The binder covers a largely helical patch near the N-terminus of the bacterial phenylacetic acid degradation protein PaaI, together with a short strand and neighbouring loops. This surface mixes charged and polar side chains with nonpolar ones such as methionine and alanine.

Target sequence: MTVERVRDFIMARDTFAQHLGMSLDEVREGFARATMPVDDRHRNGVGLVHGGAIFALADLAFAAAANTSGVVSLSLTASISFLNAGRKGPLAAEAREISATKRIATYEVRVLDGEGTLLALCQATAYRKSHPIPEDDEEGKATS

Starting nanobody (VHH): EVQLVESGGGLVQAGGSLRLSCVASGIILSKYAMAWYRQPPGNERDWVATIGPRIISYADSVKGRFTVSRDNAKNTLYLQMNSLEPEDTATYYCWDNSRGIWGQGTLVTVSS

Co-folded model of the target and the binder:
Amino acid sequence: MTVERVRDFIMARDTFAQHLGMSLDEVREGFARATMPVDDRHRNGVGLVHGGAIFALADLAFAAAANTSGVVSLSLTASISFLNAGRKGPLAAEAREISATKRIATYEVRVLDGEGTLLALCQATAYRKSHPIPEDDEEGKATS
Amino acid sequence: EVQLVESGGGLVQAGGSLRLSCVASGIILSKYAMAWYRQPPGNERDWVATIGPRIISYADSVKGRFTVSRDNAKNTLYLQMNSLEPEDTATYYCWDNSRGIWGQGTLVTVSS
């Protein structure tokens, strides 16, 4: 699957990301950058950016980066540390492959605000299945 | 490259109606979610409505008054705004889900 198809595969299907206003700015082999504006949908009860929204953005970037391998990749683990309070958007998450074996790939995801402040650091692992991600032409005719 | 151009803003009296347009180039609108946001003077940008292949959703403050739609043949996103209130005064932006591209905005002023 081409890198451009990874963006299309994810962004056309991820209703959760659509509802939260998330997008993928960059996808390339082993890397993805996702962004999100901040509005009332993303705030917790004290007016700060909700940790769940920060994690969801990190997860989108991770999912995109993991799927650049060309095979179906499933999330195994994710661990996030919240390092600074989020106040204003936009936020960006950058996922980068840091290690891979045949079946297991590990990613680091950094979540930053628009001033470059590191809001969160996430480590996530993916399990690589043995079959390729379906192509759009076969998807459009057979399953979708 | 993706470009989004909003139009249709202006001055309108409270209770009035206005239709905004967002013409997209470099992207196929029917494939992705698109959204309208607004930025009231001196405030942060607020979400208004989203339309995607499988979803349509609205902020509580605009439900029943605003309708988002799109014309795929014209690659254009619309926002029909009815029963306008002074609190609806803002610059309105359209937004592209796939790459996070914003339009330049169109100003709506609702006078009391």

Residues are numbered sequentially along each chain, without an antibody scheme. All structures, and every gain, loss or neutral effect reported here, are computational estimates rather than measurements.

## Round 1: K31R

K31R, in CDR1: a far worse predicted binder than the starting design. The binder's K31 forms a salt bridge with D8 on a target helix. Arginine keeps the positive charge, yet the variant cannot be placed reliably on the target, so the contacts do not explain the drop. K31 stays.

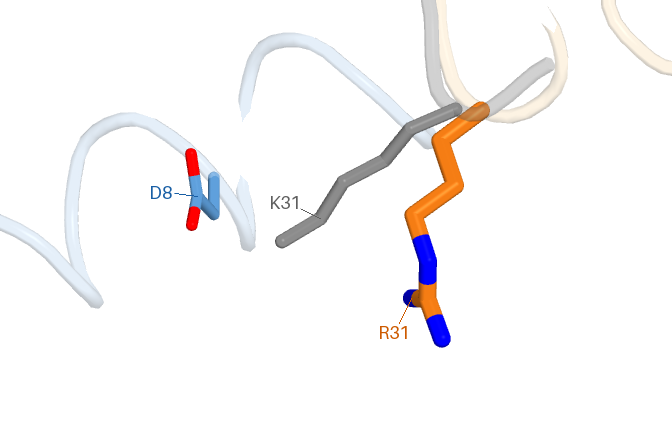
K31R near target D8, with the variant laid onto the earlier design's pose, the old side chain in gray, the new one in orange and the target in blue. Each close-up shows one of several predicted models, with close polar atoms joined by dashes; the text follows the consensus of the predictions, so the two can differ.

## Round 2: I55R

The I55R variant, altered in CDR2, is predicted to bind the target far worse. The binder's I55 rests against target T15, Q18 and H19, while the variant has no dependable binding mode. A long, charged side chain probably suits this helical surface less well than a compact, nonpolar one. I55 stays.

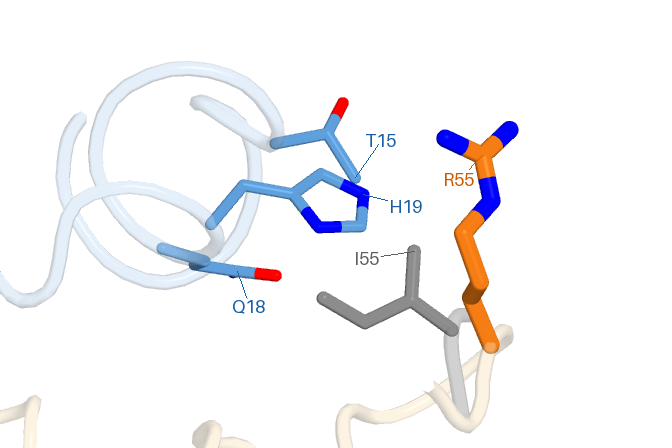
I55R laid onto the earlier design's pose, with target T15, Q18 and H19.

## Round 3: S98F

S98F, in CDR3, is a predicted gain for binding. The binder's S98 makes a backbone-to-backbone hydrogen bond with target L24, whereas F98 lies against target R7 and D8. The binder's G100 also loses its backbone hydrogen bond to target S23.

Covering the aliphatic parts of the helix side chains with an aromatic ring seems to be worth more than these bonds to the strand. The variant becomes the best design so far.

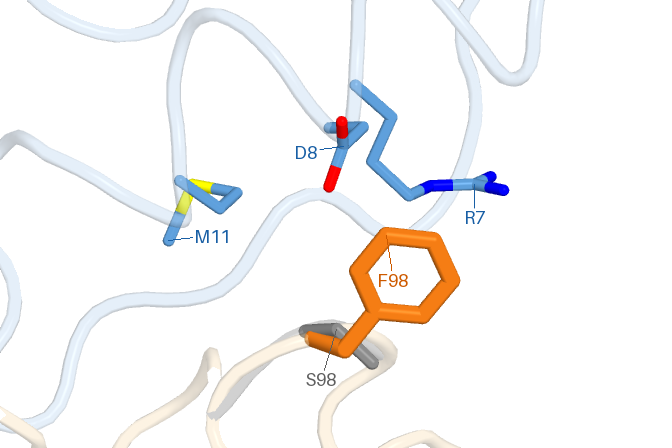
S98F beside target R7, D8 and M11.

## Round 4: I55G and R99H

With I55G in CDR2 and R99H in CDR3, the modelled interaction with the target suffers badly. Histidine could ease the repulsion between binder R99 and target R7, but glycine removes the side chain that meets the helix around target Q18. The variant's position is uncertain, and the loss cannot be assigned to either replacement. Both are dropped.

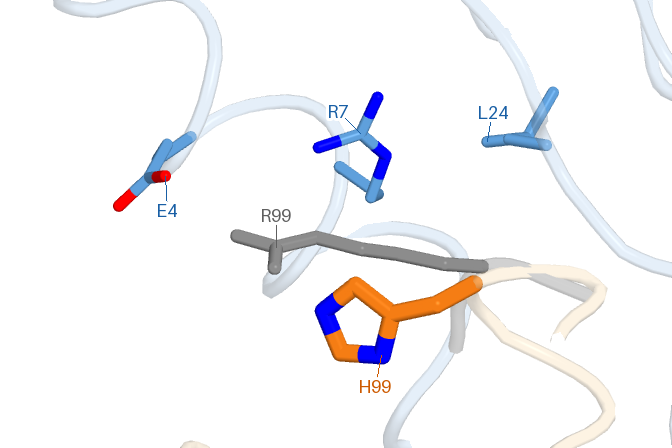
R99H laid onto the earlier design's pose, with target E4, R7 and L24.

## Round 5: R54W

The R54W variant, altered in CDR2, is expected to bind far less tightly than the best design so far. The binder's R54 hydrogen-bonds to target T15 and the backbone of target R13, despite sitting near the positive charge of R13. With tryptophan, no reliable complex emerges, perhaps because the rigid ring is too bulky here. The replacement is set aside.

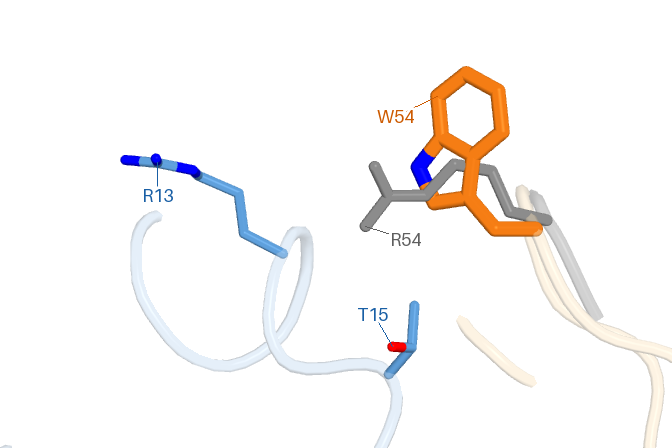
R54W beside target R13 and T15.

## Round 6: R54T

The R54T variant's computed affinity seems about the same as that of the best design so far. Threonine gives up the arginine's hydrogen bonds and only grazes target T15, but the repulsion from target R13 disappears, and binder Y32 gains contact with target D8. These effects may cancel, which suggests that lost hydrogen bonds alone do not explain the tryptophan result. The best design so far is unchanged.

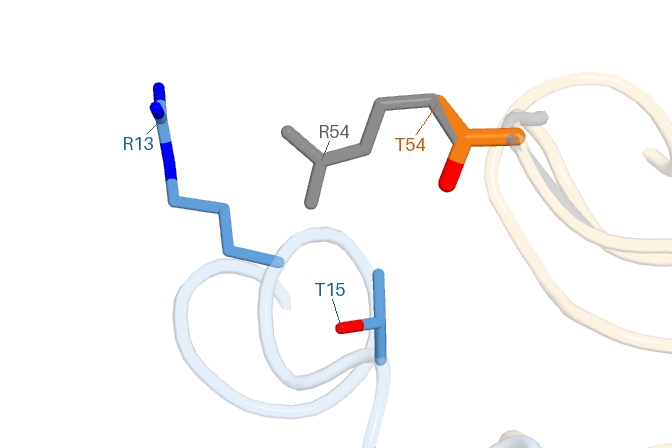
R54T beside target R13 and T15.

## Round 7: K31E

K31E: a far worse binder in the prediction. The salt bridge to target D8 is gone, binder E31 only brushes target A12, and binder Y32 loses its own contact with A12. Reversing the charge next to an aspartate is a plausible cause, although round 1 suggests that charge is not all that matters here. K31 stays.

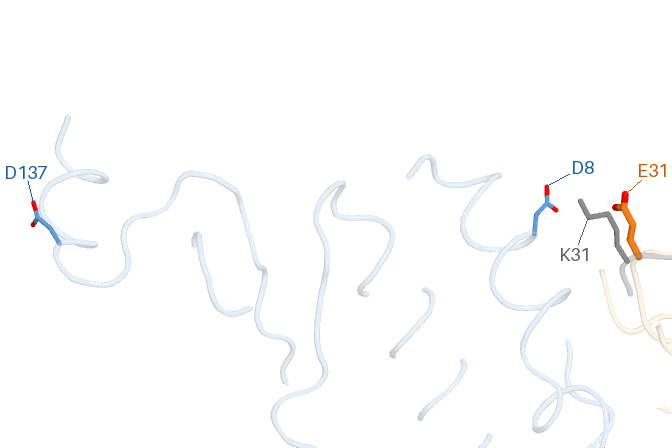
K31E with target D8 and D137.

## Round 8: D96E

The D96E variant, altered in CDR3, is predicted to bind the target better. Neither acidic side chain keeps a lasting contact with the target. The neighbouring binder residue N97, however, moves its hydrogen bond from the backbone of target M22 to that of target M11, and now leans against M11. The extra methylene may act indirectly by adjusting the loop. D96E is carried forward with S98F.

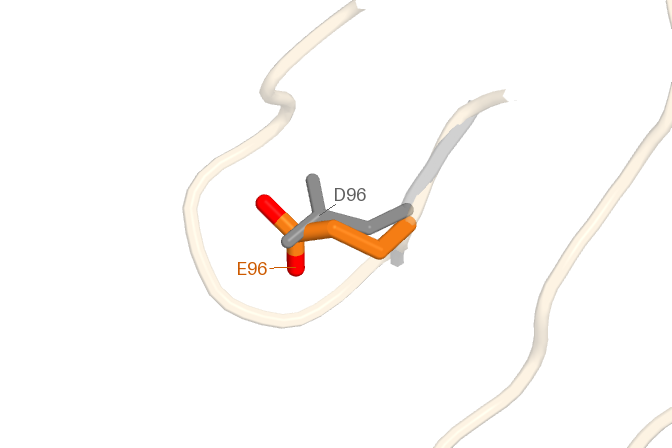
D96E, with no target residue close enough to be drawn.

## Round 9: R54T and N97S

R54T together with the CDR3 replacement N97S is a computed gain for binding. Both binder positions lose their hydrogen bonds: T54 skims target T15, and S97 sits lightly among target M11, M22, S23 and L24. Meanwhile, binder W95 gains contact with target S23, and binder F98 adds a backbone hydrogen bond to target R7.

A smaller residue at 97 may let its neighbours settle closer. That reading fits the neutral result of R54T earlier, but N97S is not tested alone, so the credit belongs to the pair. Both join the best design so far.

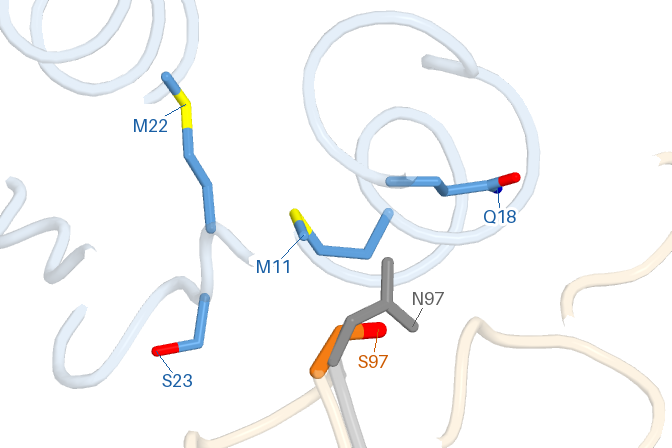
N97S among target M11, Q18, M22 and S23.

## Round 10: G52Q and F98Y

With G52Q in CDR2 and F98Y in CDR3, the predicted interaction suffers greatly. The binder's G52 scarcely reaches target Q18, whereas Q52 hydrogen-bonds to it and to the backbone of target T15, and lies against target Q18 and H19. Binder I55 loses its hold on that same pair, as though displaced.

Binder Y98 still covers target R7 and D8 but lacks the backbone hydrogen bond, and binder W95 parts from target S23. The new polar contacts apparently fail to repay these losses. Either replacement could be responsible, and neither is kept.

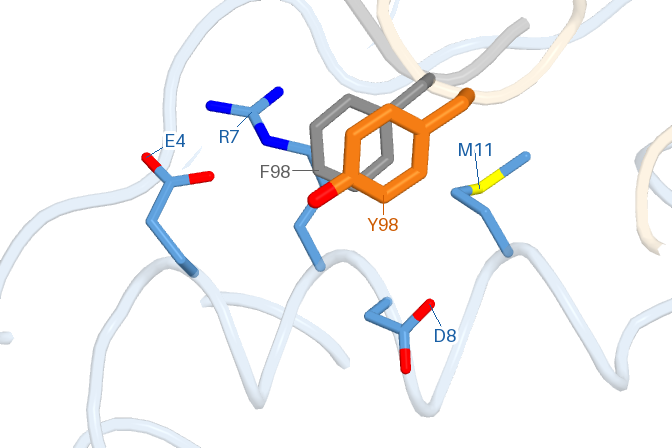
F98Y with target E4, R7, D8 and M11.

## Round 11: Y32L

The Y32L variant, altered in CDR1, should by prediction bind far less tightly than the best design so far. The binder's Y32 hydrogen-bonds to target D8 and nestles against target M11 and A12. Leucine has neither the hydroxyl nor the flat ring, which may be why the variant finds no well-defined position. Y32 stays.

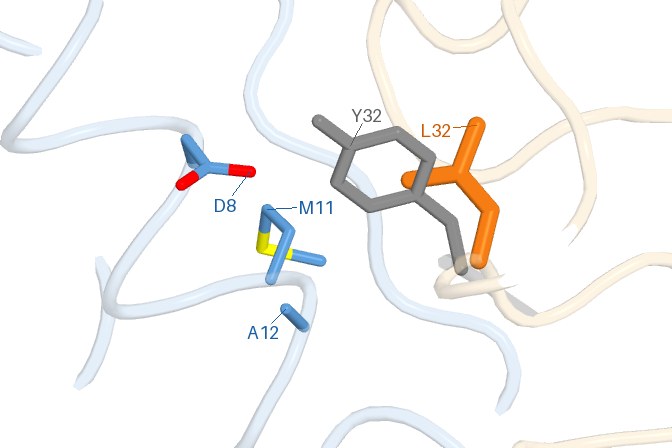
Y32L laid onto the earlier design's pose, with target D8, M11 and A12.

## Round 12: A33H

With A33H in CDR1, modelled affinity appears far lower than that of the best design so far. The methyl group of binder A33 sits against target Q18, and there is probably little room for an imidazole ring. The variant's placement is too uncertain to confirm a clash. A33 stays.

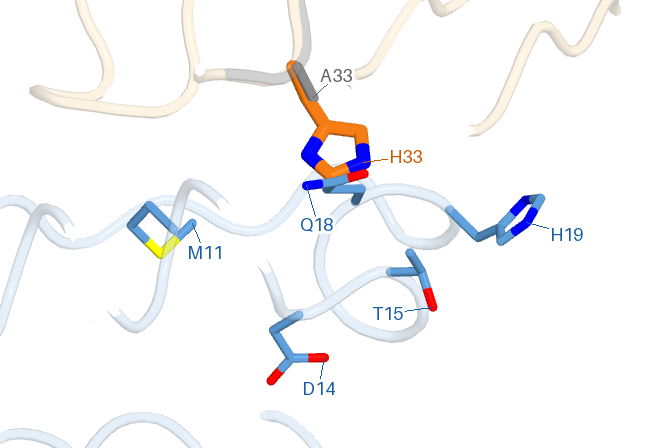
A33H laid onto the earlier design's pose, with target M11, D14, T15, Q18 and H19.

## Round 13: K31R

K31R, now on the best design so far: about no change in predicted binding. Binder R31 keeps the salt bridge to target D8 and adds contact with target A12, but approaches the like charge of target R13, which may offset any benefit. The contrast with round 1 suggests that a replacement's effect depends on the rest of the binder. K31 is retained.

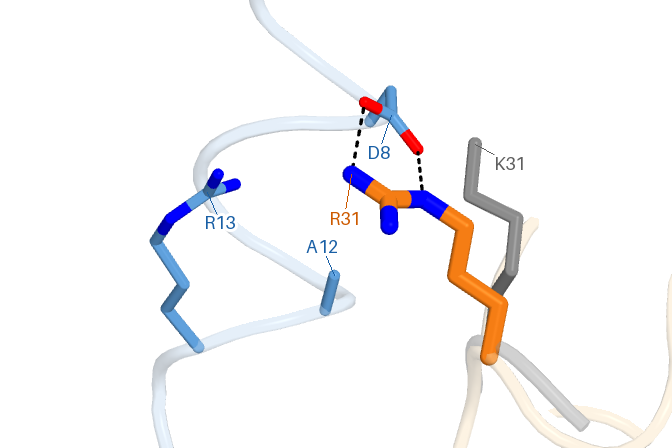
K31R with target D8, A12 and R13.

## Round 14: S97M

The S97M variant is computed to bind the target far worse. Where serine makes only light contact, binder M97 presses against target M11, A17 and Q18, while binder R99 no longer rests on target R7. As in round 9, more contact at 97 goes with the poorer design, perhaps because bulk here shifts the rest of CDR3. S97 stays.

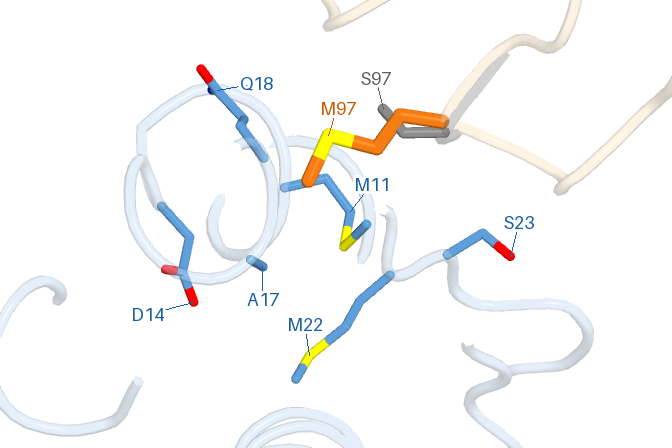
S97M among target M11, D14, A17, Q18, M22 and S23.

## Round 15: W95F and S97A

W95F with S97A, both in CDR3, is a large predicted loss for binding. The binder's W95 spreads across target G21, M22 and S23, with binder S97 close by. Phenylalanine offers a smaller ring and alanine lacks the hydroxyl, but no trustworthy complex results, and their effects cannot be separated. Both are dropped.

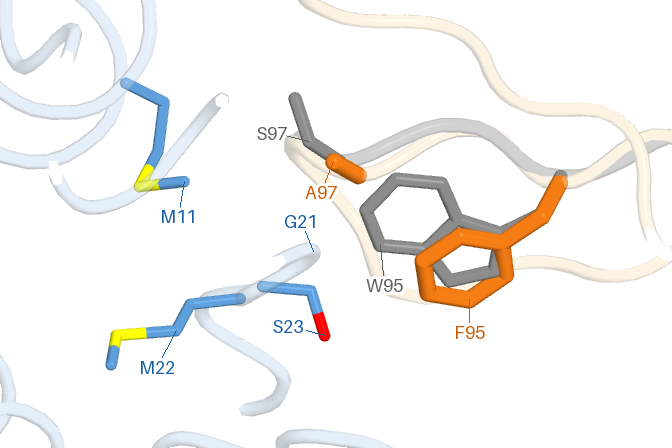
W95F and S97A laid onto the earlier design's pose, with target M11, G21, M22 and S23.

## The final design and what the target wants

The best design overall comes from round 9 and carries R54T, D96E, N97S and S98F. It is predicted to bind far better than the start, with a confidently modelled interface.

Final sequence: EVQLVESGGGLVQAGGSLRLSCVASGIILSKYAMAWYRQPPGNERDWVATIGPTIISYADSVKGRFTVSRDNAKNTLYLQMNSLEPEDTATYYCWESFRGIWGQGTLVTVSS

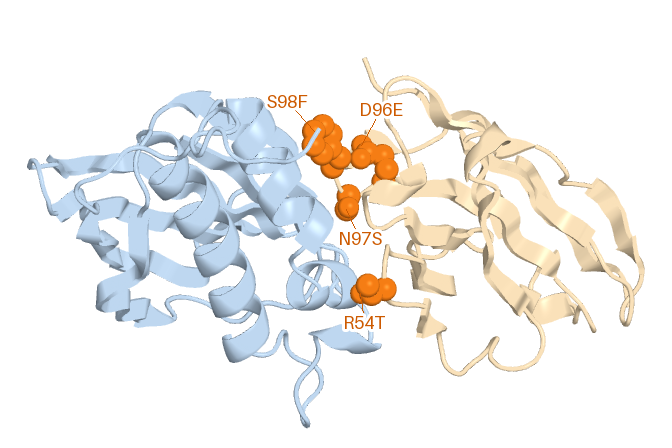
The whole final complex, with the target in pale blue, the binder in pale orange and the side chains that differ from the start as orange spheres.

The predictions favor aromatic binder residues at the core of the interface: Y32 against target D8, M11 and A12, W95 across target G21 to S23, and F98 over target R7 and D8. Around target Q18 and H19, they favor a small A33 and a nonpolar I55 on the binder. Within CDR3, they prefer a small serine at 97 and glutamate at 96, which seems to act indirectly.

Complementary charges surround this core in the model. Binder K31 pairs with target D8, binder R99 with target E4, and binder E44 with target K88. The binder's framework also contributes Y37 and W47 around target P37 and R41, though no framework position is varied.

The predictions argue against a negative charge at binder position 31, leucine at 32, arginine at 55, and bulky residues such as histidine at 33, tryptophan at 54 or methionine at 97. Overall, they favor side chains that let their neighbours fit over those that simply add contacts of their own.